Q: The target is a DUF3572 family protein from Sphingomonas.

Target sequence: MPVTTPTDAVSLGLIALATAVSDERRARRFLNLTGIGTEELRARAADPAILAALIRFLEAFEPDLVEVAGEIGVKPDELVAARRALEEAEQQ

Starting binder sequence: KEKKKYIKLLKKLEKLAEKYEEKAKKKGLSEKDAKSIIKIIKIILELPNVDPEIIEFILKYLEKKFEKKIKKVKN

Computed backbone of the complex, before any changes:
Amino acid sequence: MPVTTPTDAVSLGLIALATAVSDERRARRFLNLTGIGTEELRARAADPAILAALIRFLEAFEPDLVEVAGEIGVKPDELVAARRALEEAEQQ
Amino acid sequence: KEKKKYIKLLKKLEKLAEKYEEKAKKKGLSEKDAKSIIKIIKIILELPNVDPEIIEFILKYLEKKFEKKIKKVKN
Repeated sequence: MPVTTPTDAVSLGLIALATAVSDERRARRFLNLTGIGTEELRARAADPAILAALIRFLEAFEPDLVEVAGEIGVKPDELVAARRALEEAEQQ
Repeated sequence: KEKKKYIKLLKKLEKLAEKYEEKAKKKGLSEKDAKSIIKIIKIILELPNVDPEIIEFILKYLEKKFEKKIKKVKN
């Protein structure tokens, strides 16, 4: 049973992005690490590449992944599944 | 057609943020929970070119979260 359609993955990714960047320190770390400017992030927030990069950033530091998943009300595994689906959409 | 639905969904998000803010001021919702959710809504509202289905999903998710938080504060 596929848990993640393209729309579901983008939707969950956007919620995760908004949740993660609502913390100013985390947002700054993400932008610095990726080199993405704030205007580019805003313009491309629904882009599978951007959303996958955000979730990979959370996966790189497990306490962030767990914290964001908890704030959203999903399990960390659901975020990882969304990242996989977003990476597939990225490749087409 | 889709543009009208998109605008209506954004207005609903704005109203939800106002609802969270008002409830927090009247102690029906914790200030920390309200600030977190309102900040998320503001971020979503600033995003260009988001499909209406995605906005609708996010709206429903936030409405469910709002109801859950109110229940924890009230009996």

A: All structures and binding effects here are predicted, not measured.

Q: Does the binder edit Pro48Phe weaken the interaction?

A: Yes, the predicted interaction is much weaker. Pro48 sits in a binder loop against target Arg42 and Ala43, and with phenylalanine no reliable binding arrangement emerges. The large ring may not fit there.

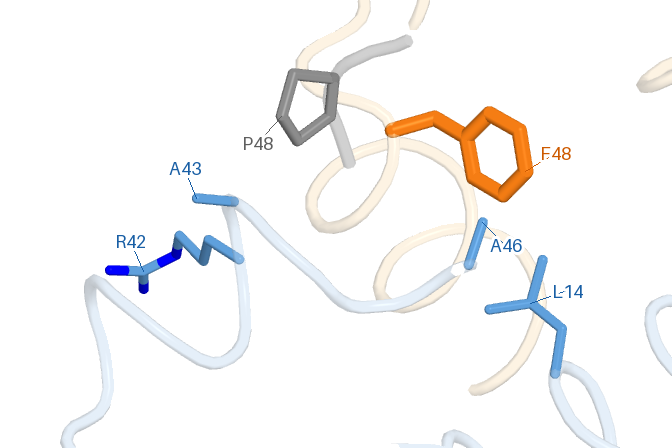
Pro48Phe is shown near target Arg42 and Ala43, with the old side chain gray, the new one orange and target residues blue. The close-ups each come from a single predicted structure, whose polar contacts are dashed; the text goes by what most predictions agree on, which may be fewer bonds.

Q: Is Val50Ser better, worse or a tie?

A: Worse, by prediction. This loop valine only grazes target Leu14, yet serine leaves the binder's placement uncertain. Even a small nonpolar contact may help seat the loop.

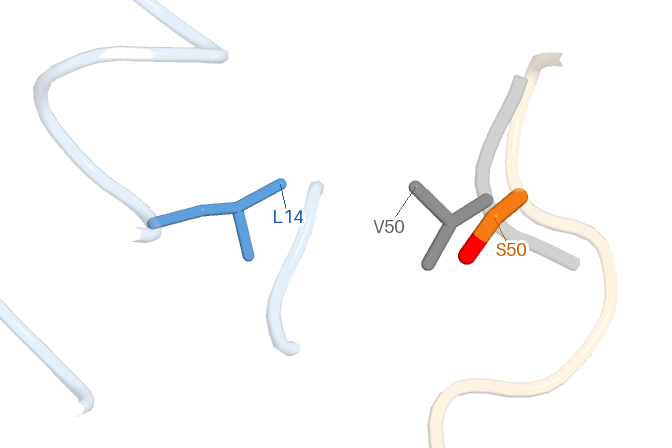
Val50Ser is shown with target Leu14.

Q: What would you expect from Pro48Gly/Ile54Ala/Tyr61His?

A: Expect weaker binding, likely. Besides Pro48, this replaces two contacts on binder helix 3: Ile54 against target Val10 and Ser11, and Tyr61 against target Ile15 and Ile72. Docking becomes uncertain, perhaps through lost packing, though no single edit can be blamed.

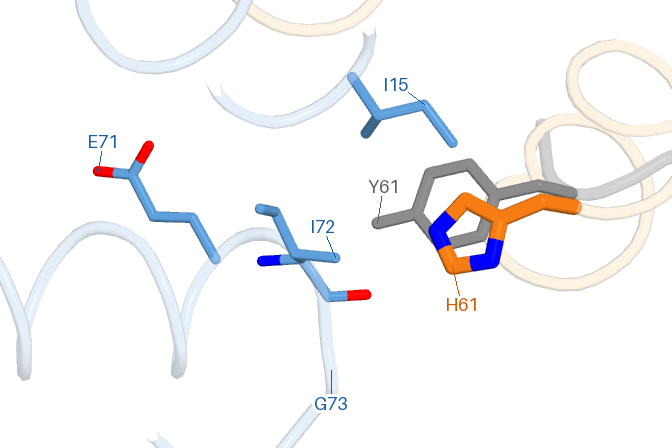
Tyr61His is overlaid on the parent's pose near target Ile15 and Ile72.

Q: Does Lys65Leu weaken the interaction?

A: No, the modelled interaction tightens. On helix 3, lysine's hydrogen bond to the target's Glu71 backbone gives way to leucine resting on target Ile72, plausibly a better hydrophobic match. Binder Ser36 also gains a hydrogen bond to target Glu71, and binder Tyr61 reaches target Val74. The edit joins the parent sequence, the baseline that changes only when a variant beats it.

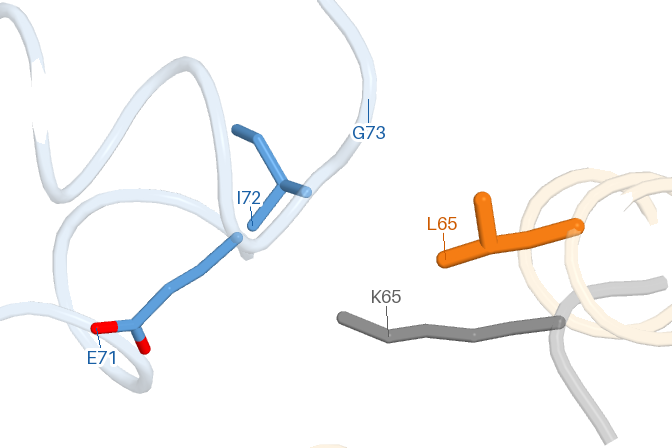
Lys65Leu is shown with target Glu71, Ile72 and Gly73.

Q: How would you tag Lys8Arg/Pro48Glu/Ile54Met?

A: Far worse, with no dependable predicted complex. Binder Lys8 makes no lasting contact, whereas Pro48 meets target Arg42 and Ile54 meets target Val10 and Ser11. The two interface edits are likelier causes, but this variant cannot separate them.

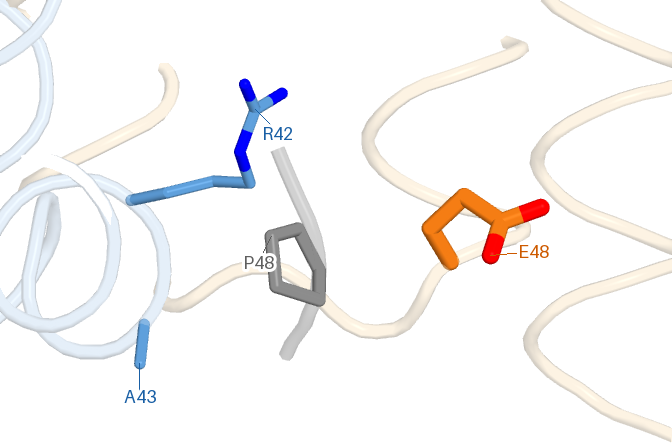
Pro48Glu is overlaid on the parent's pose near target Arg42 and Ala43.

Q: What should I expect from Asn49Lys?

A: Expect weaker binding, probably. Neither residue at this loop position holds onto the target, but binder Val50 loses touch with target Leu14, suggesting an indirect effect on the loop.

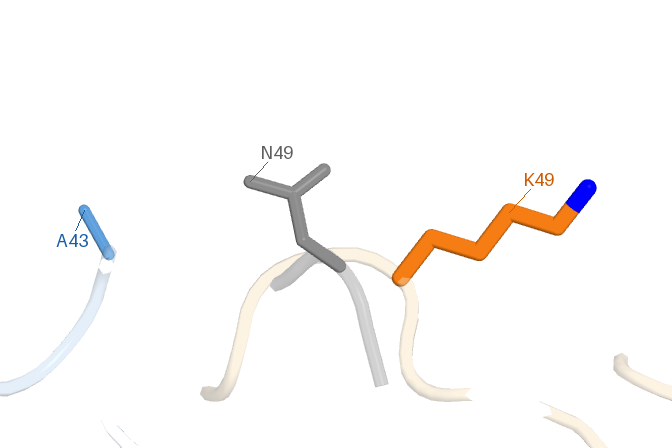
Asn49Lys is shown with target Ala43.

Q: Does Leu47Phe weaken binding?

A: Yes, predicted binding falls sharply. The loop leucine nestles among target Leu14, Arg42 and Ala45, while the phenylalanine variant has no convincing placement. This spot may be too tight for a rigid ring.

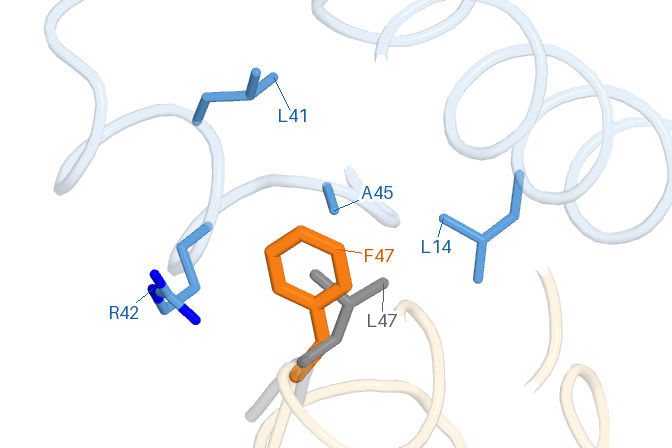
Leu47Phe is overlaid on the parent's pose near target Leu14, Arg42 and Ala45.

Q: Better, worse or a tie for Leu10Glu/Leu29Met/Tyr61Phe?

A: Better in the prediction, and all three enter the parent sequence. Binder position 61 gives up a hydrogen bond to the target's Ile72 backbone, but its packing extends from target Ile15 and Val74 to include Leu12 and Ile72. Binder Lys68 gains a hydrogen bond to the target's Gly73 backbone. Phenylalanine plausibly suits this greasy patch, though the other two edits could contribute despite lacking steady contacts.

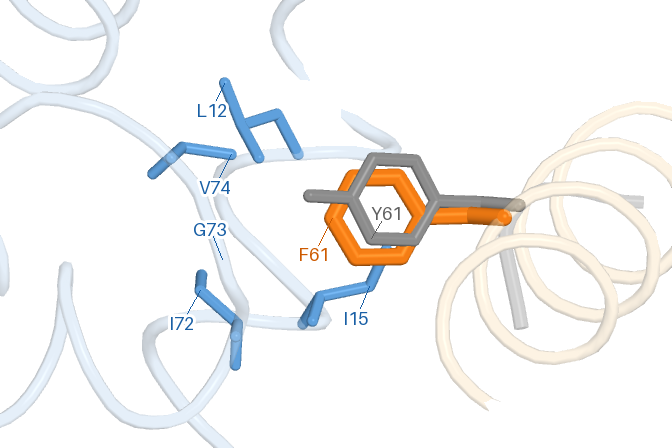
Tyr61Phe is shown with target Leu12, Ile15, Ile72 and Val74.

Q: What would Phe57Lys do?

A: Expect stronger binding, probably. On helix 3, phenylalanine lies against target Asp8 and Ser11. Lysine forms a salt bridge with that aspartate and leans on target Thr7, so a positive charge seems to suit this polar patch. Target Ser11 also trades contact with binder Ile54 for Ile58. The edit is kept.

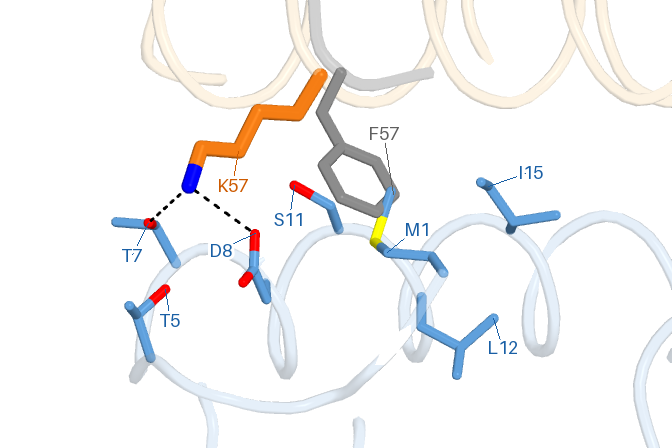
Phe57Lys is shown with target Thr7, Asp8 and Ser11.

Q: Does Pro48Tyr/Asn49Phe/Lys57Tyr weaken the interaction?

A: Yes, greatly, and the predicted docking is unreliable. Aromatic rings replace the proline on target Arg42, the asparagine brushing target Ala43 and the lysine paired with target Asp8. Loop crowding and the lost charge could both matter.

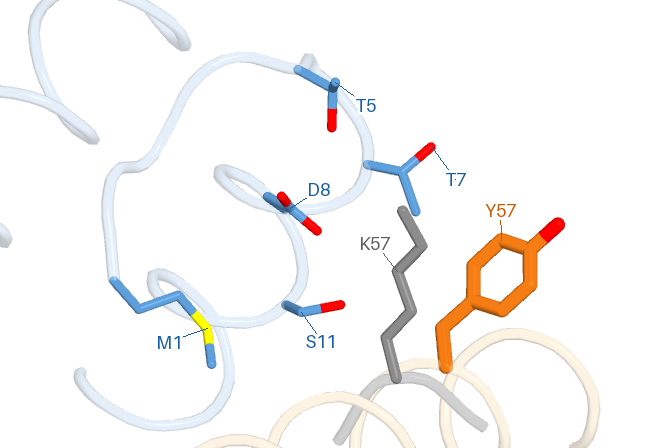
Lys57Tyr is shown with target Thr7, Asp8 and Ser11.

Q: Which tag fits Lys1Ser/Glu46Ser/Leu62Phe?

A: Better, as computed, so all three carry forward. None of the old residues has a steady target contact, nor does the new Ser1. Ser46, on binder helix 2, now hydrogen bonds to target Arg42 through both backbone and side chain. Binder Phe62 and Ile44 gain contact with target Ile15, although binder Phe61 leaves target Leu12 and binder Lys69 loses its hydrogen bond to target Glu71. The credit cannot be assigned to one edit.

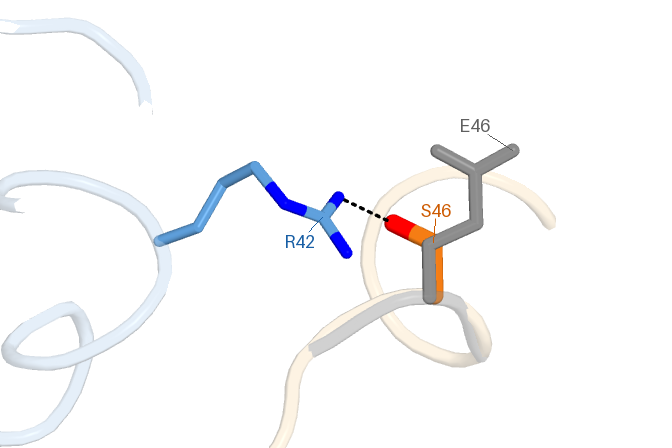
Glu46Ser is shown with target Arg42.

Q: What would you expect with Ser36Lys/Pro48Glu/Glu53Asp?

A: Expect roughly unchanged binding. Binder position 36 swaps a hydrogen bond for a salt bridge with target Glu71, and Glu48 bonds backbone to backbone with target Arg42. However, binder Asp53, Ser46 and Leu47 lose their links to target Thr7, Arg42 and Leu14, respectively. Gains and losses seem to cancel, and the parent sequence stays.

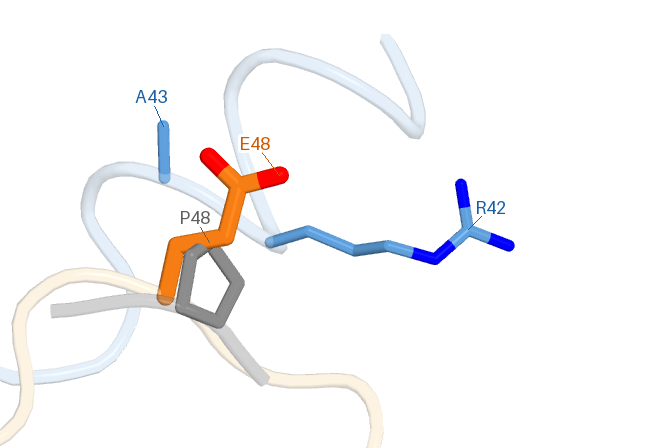
Pro48Glu is shown with target Arg42 and Ala43.

Q: Does Ile54Met alone weaken binding?

A: Yes, predicted binding is far weaker. Isoleucine touches target Thr7 and Val10, while methionine keeps only Val10. Nearby, binder Glu53 loses target Thr7 and binder Ile58 loses target Ser11. The branched shape may seat helix 3 better, which could also help explain the earlier variant containing this edit.

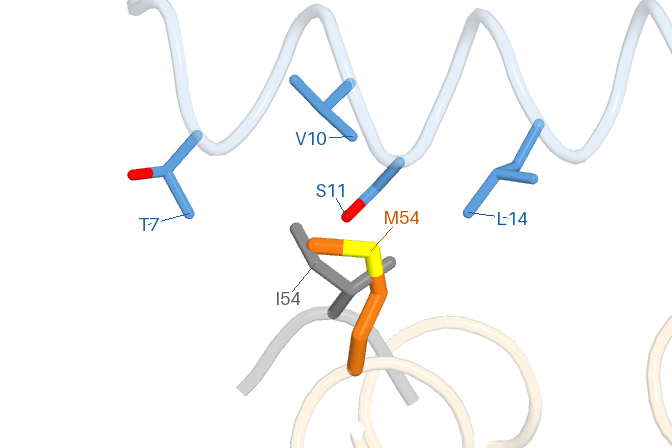
Ile54Met is shown with target Thr7, Val10 and Ser11.

Q: Is Phe61Glu better, worse or a tie?

A: Far worse, by prediction. The ring covers target Ile15, Ile72 and Val74, whereas glutamate retains only Ile15. Placing a charge on this hydrophobic surface is probably costly too.

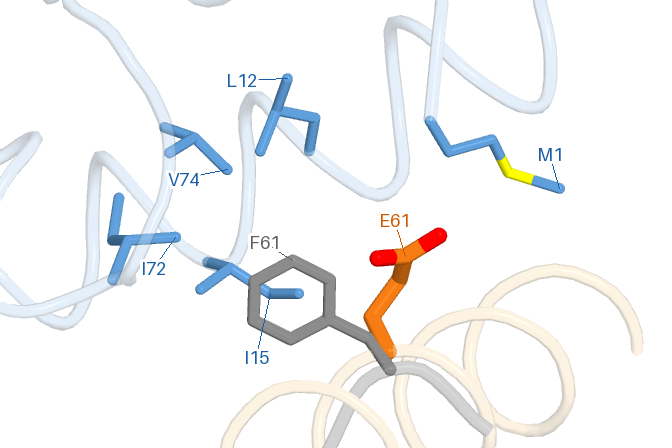
Phe61Glu is shown with target Ile15, Ile72 and Val74.

Q: What should I expect from Lys39Asp/Leu47Val/Ile58Ala?

A: Expect much weaker binding, with no trustworthy bound arrangement. In the parent sequence, Lys39 hydrogen bonds to the target's Ser22 backbone, while Leu47 and Ile58 both press on target Leu14. Shorter side chains may fail to reach, though their separate effects are unknown.

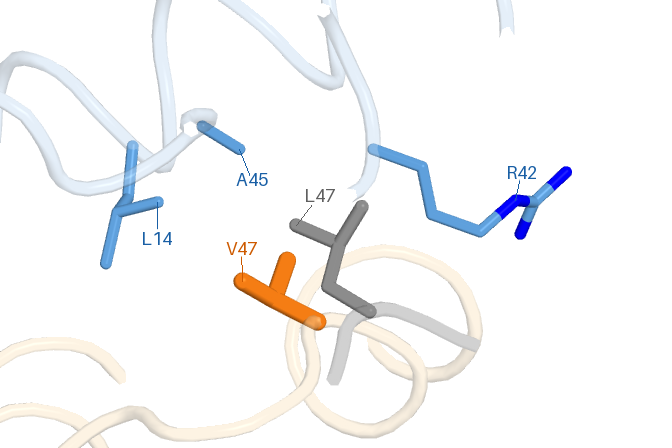
Leu47Val is shown with target Leu14, Arg42 and Ala45.

Q: Does Ile44Phe/Asn49Glu/Phe61Val weaken the interaction?

A: Yes, severely in the prediction, which finds no clear docking. Binder Ile44 fits against target Ile15 and Ala18, where a ring may crowd, and valine at 61 may cover too little of the hydrophobic patch. Binder Asn49 only skims target Ala43, but its edit could also contribute.

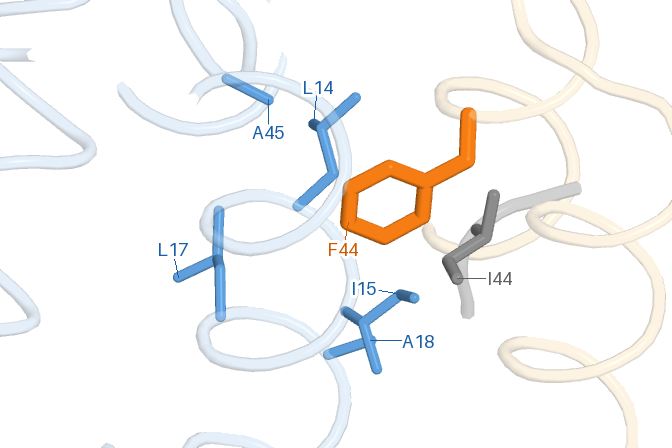
Ile44Phe is shown with target Leu14, Ile15 and Ala18.

Q: How would you tag Leu65Ala?

A: Worse, as modelled. Alanine loses leucine's contact with target Ile72, and binder Ser36 loses its hydrogen bond to target Glu71. The position appears to need reach as well as nonpolar character.

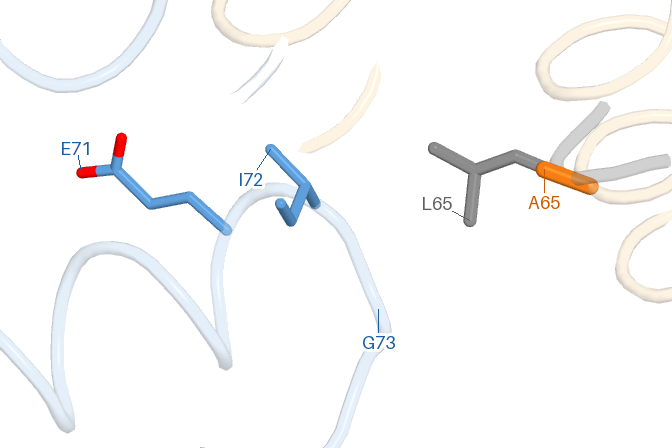
Leu65Ala is shown with target Glu71 and Ile72.

Q: Which design is best overall?

A: The one carrying Lys1Ser/Leu10Glu/Leu29Met/Glu46Ser/Phe57Lys/Tyr61Phe/Leu62Phe/Lys65Leu. It is predicted to bind far better than the start, with a confidently modelled interface.

Final sequence: SEKKKYIKLEKKLEKLAEKYEEKAKKKGMSEKDAKSIIKIIKIILSLPNVDPEIIEKILKFFEKLFEKKIKKVKN

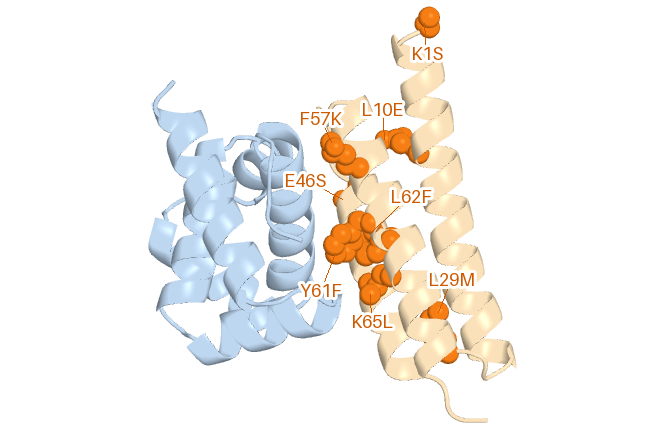
The final complex is shown with the target pale blue, the binder pale orange and side chains that differ from the start as orange spheres.

Q: What does this target want from a binder?

A: The predictions favor a closely fitted hydrophobic core: binder Leu47 and Val50 on target Leu14, branched Ile54 on target Val10, and aromatic Phe61 with Leu65 around target Ile72. Binder Ile40, Ile43, Ile44, Ile58 and Phe62 complete the packing around target Ile15 and Ala18.

At the edges, they favor polar partners, most clearly binder Lys57 for target Asp8. Binder Ser36, Lys39 and Ser46 supply hydrogen bonds to target Glu71, Ser22 and Arg42, though their individual value is untested.

They disfavor aromatic rings at binder positions 47 and 48, lysine at 49, serine at 50, methionine at 54, a negative charge at 61 and trimming 65 to alanine.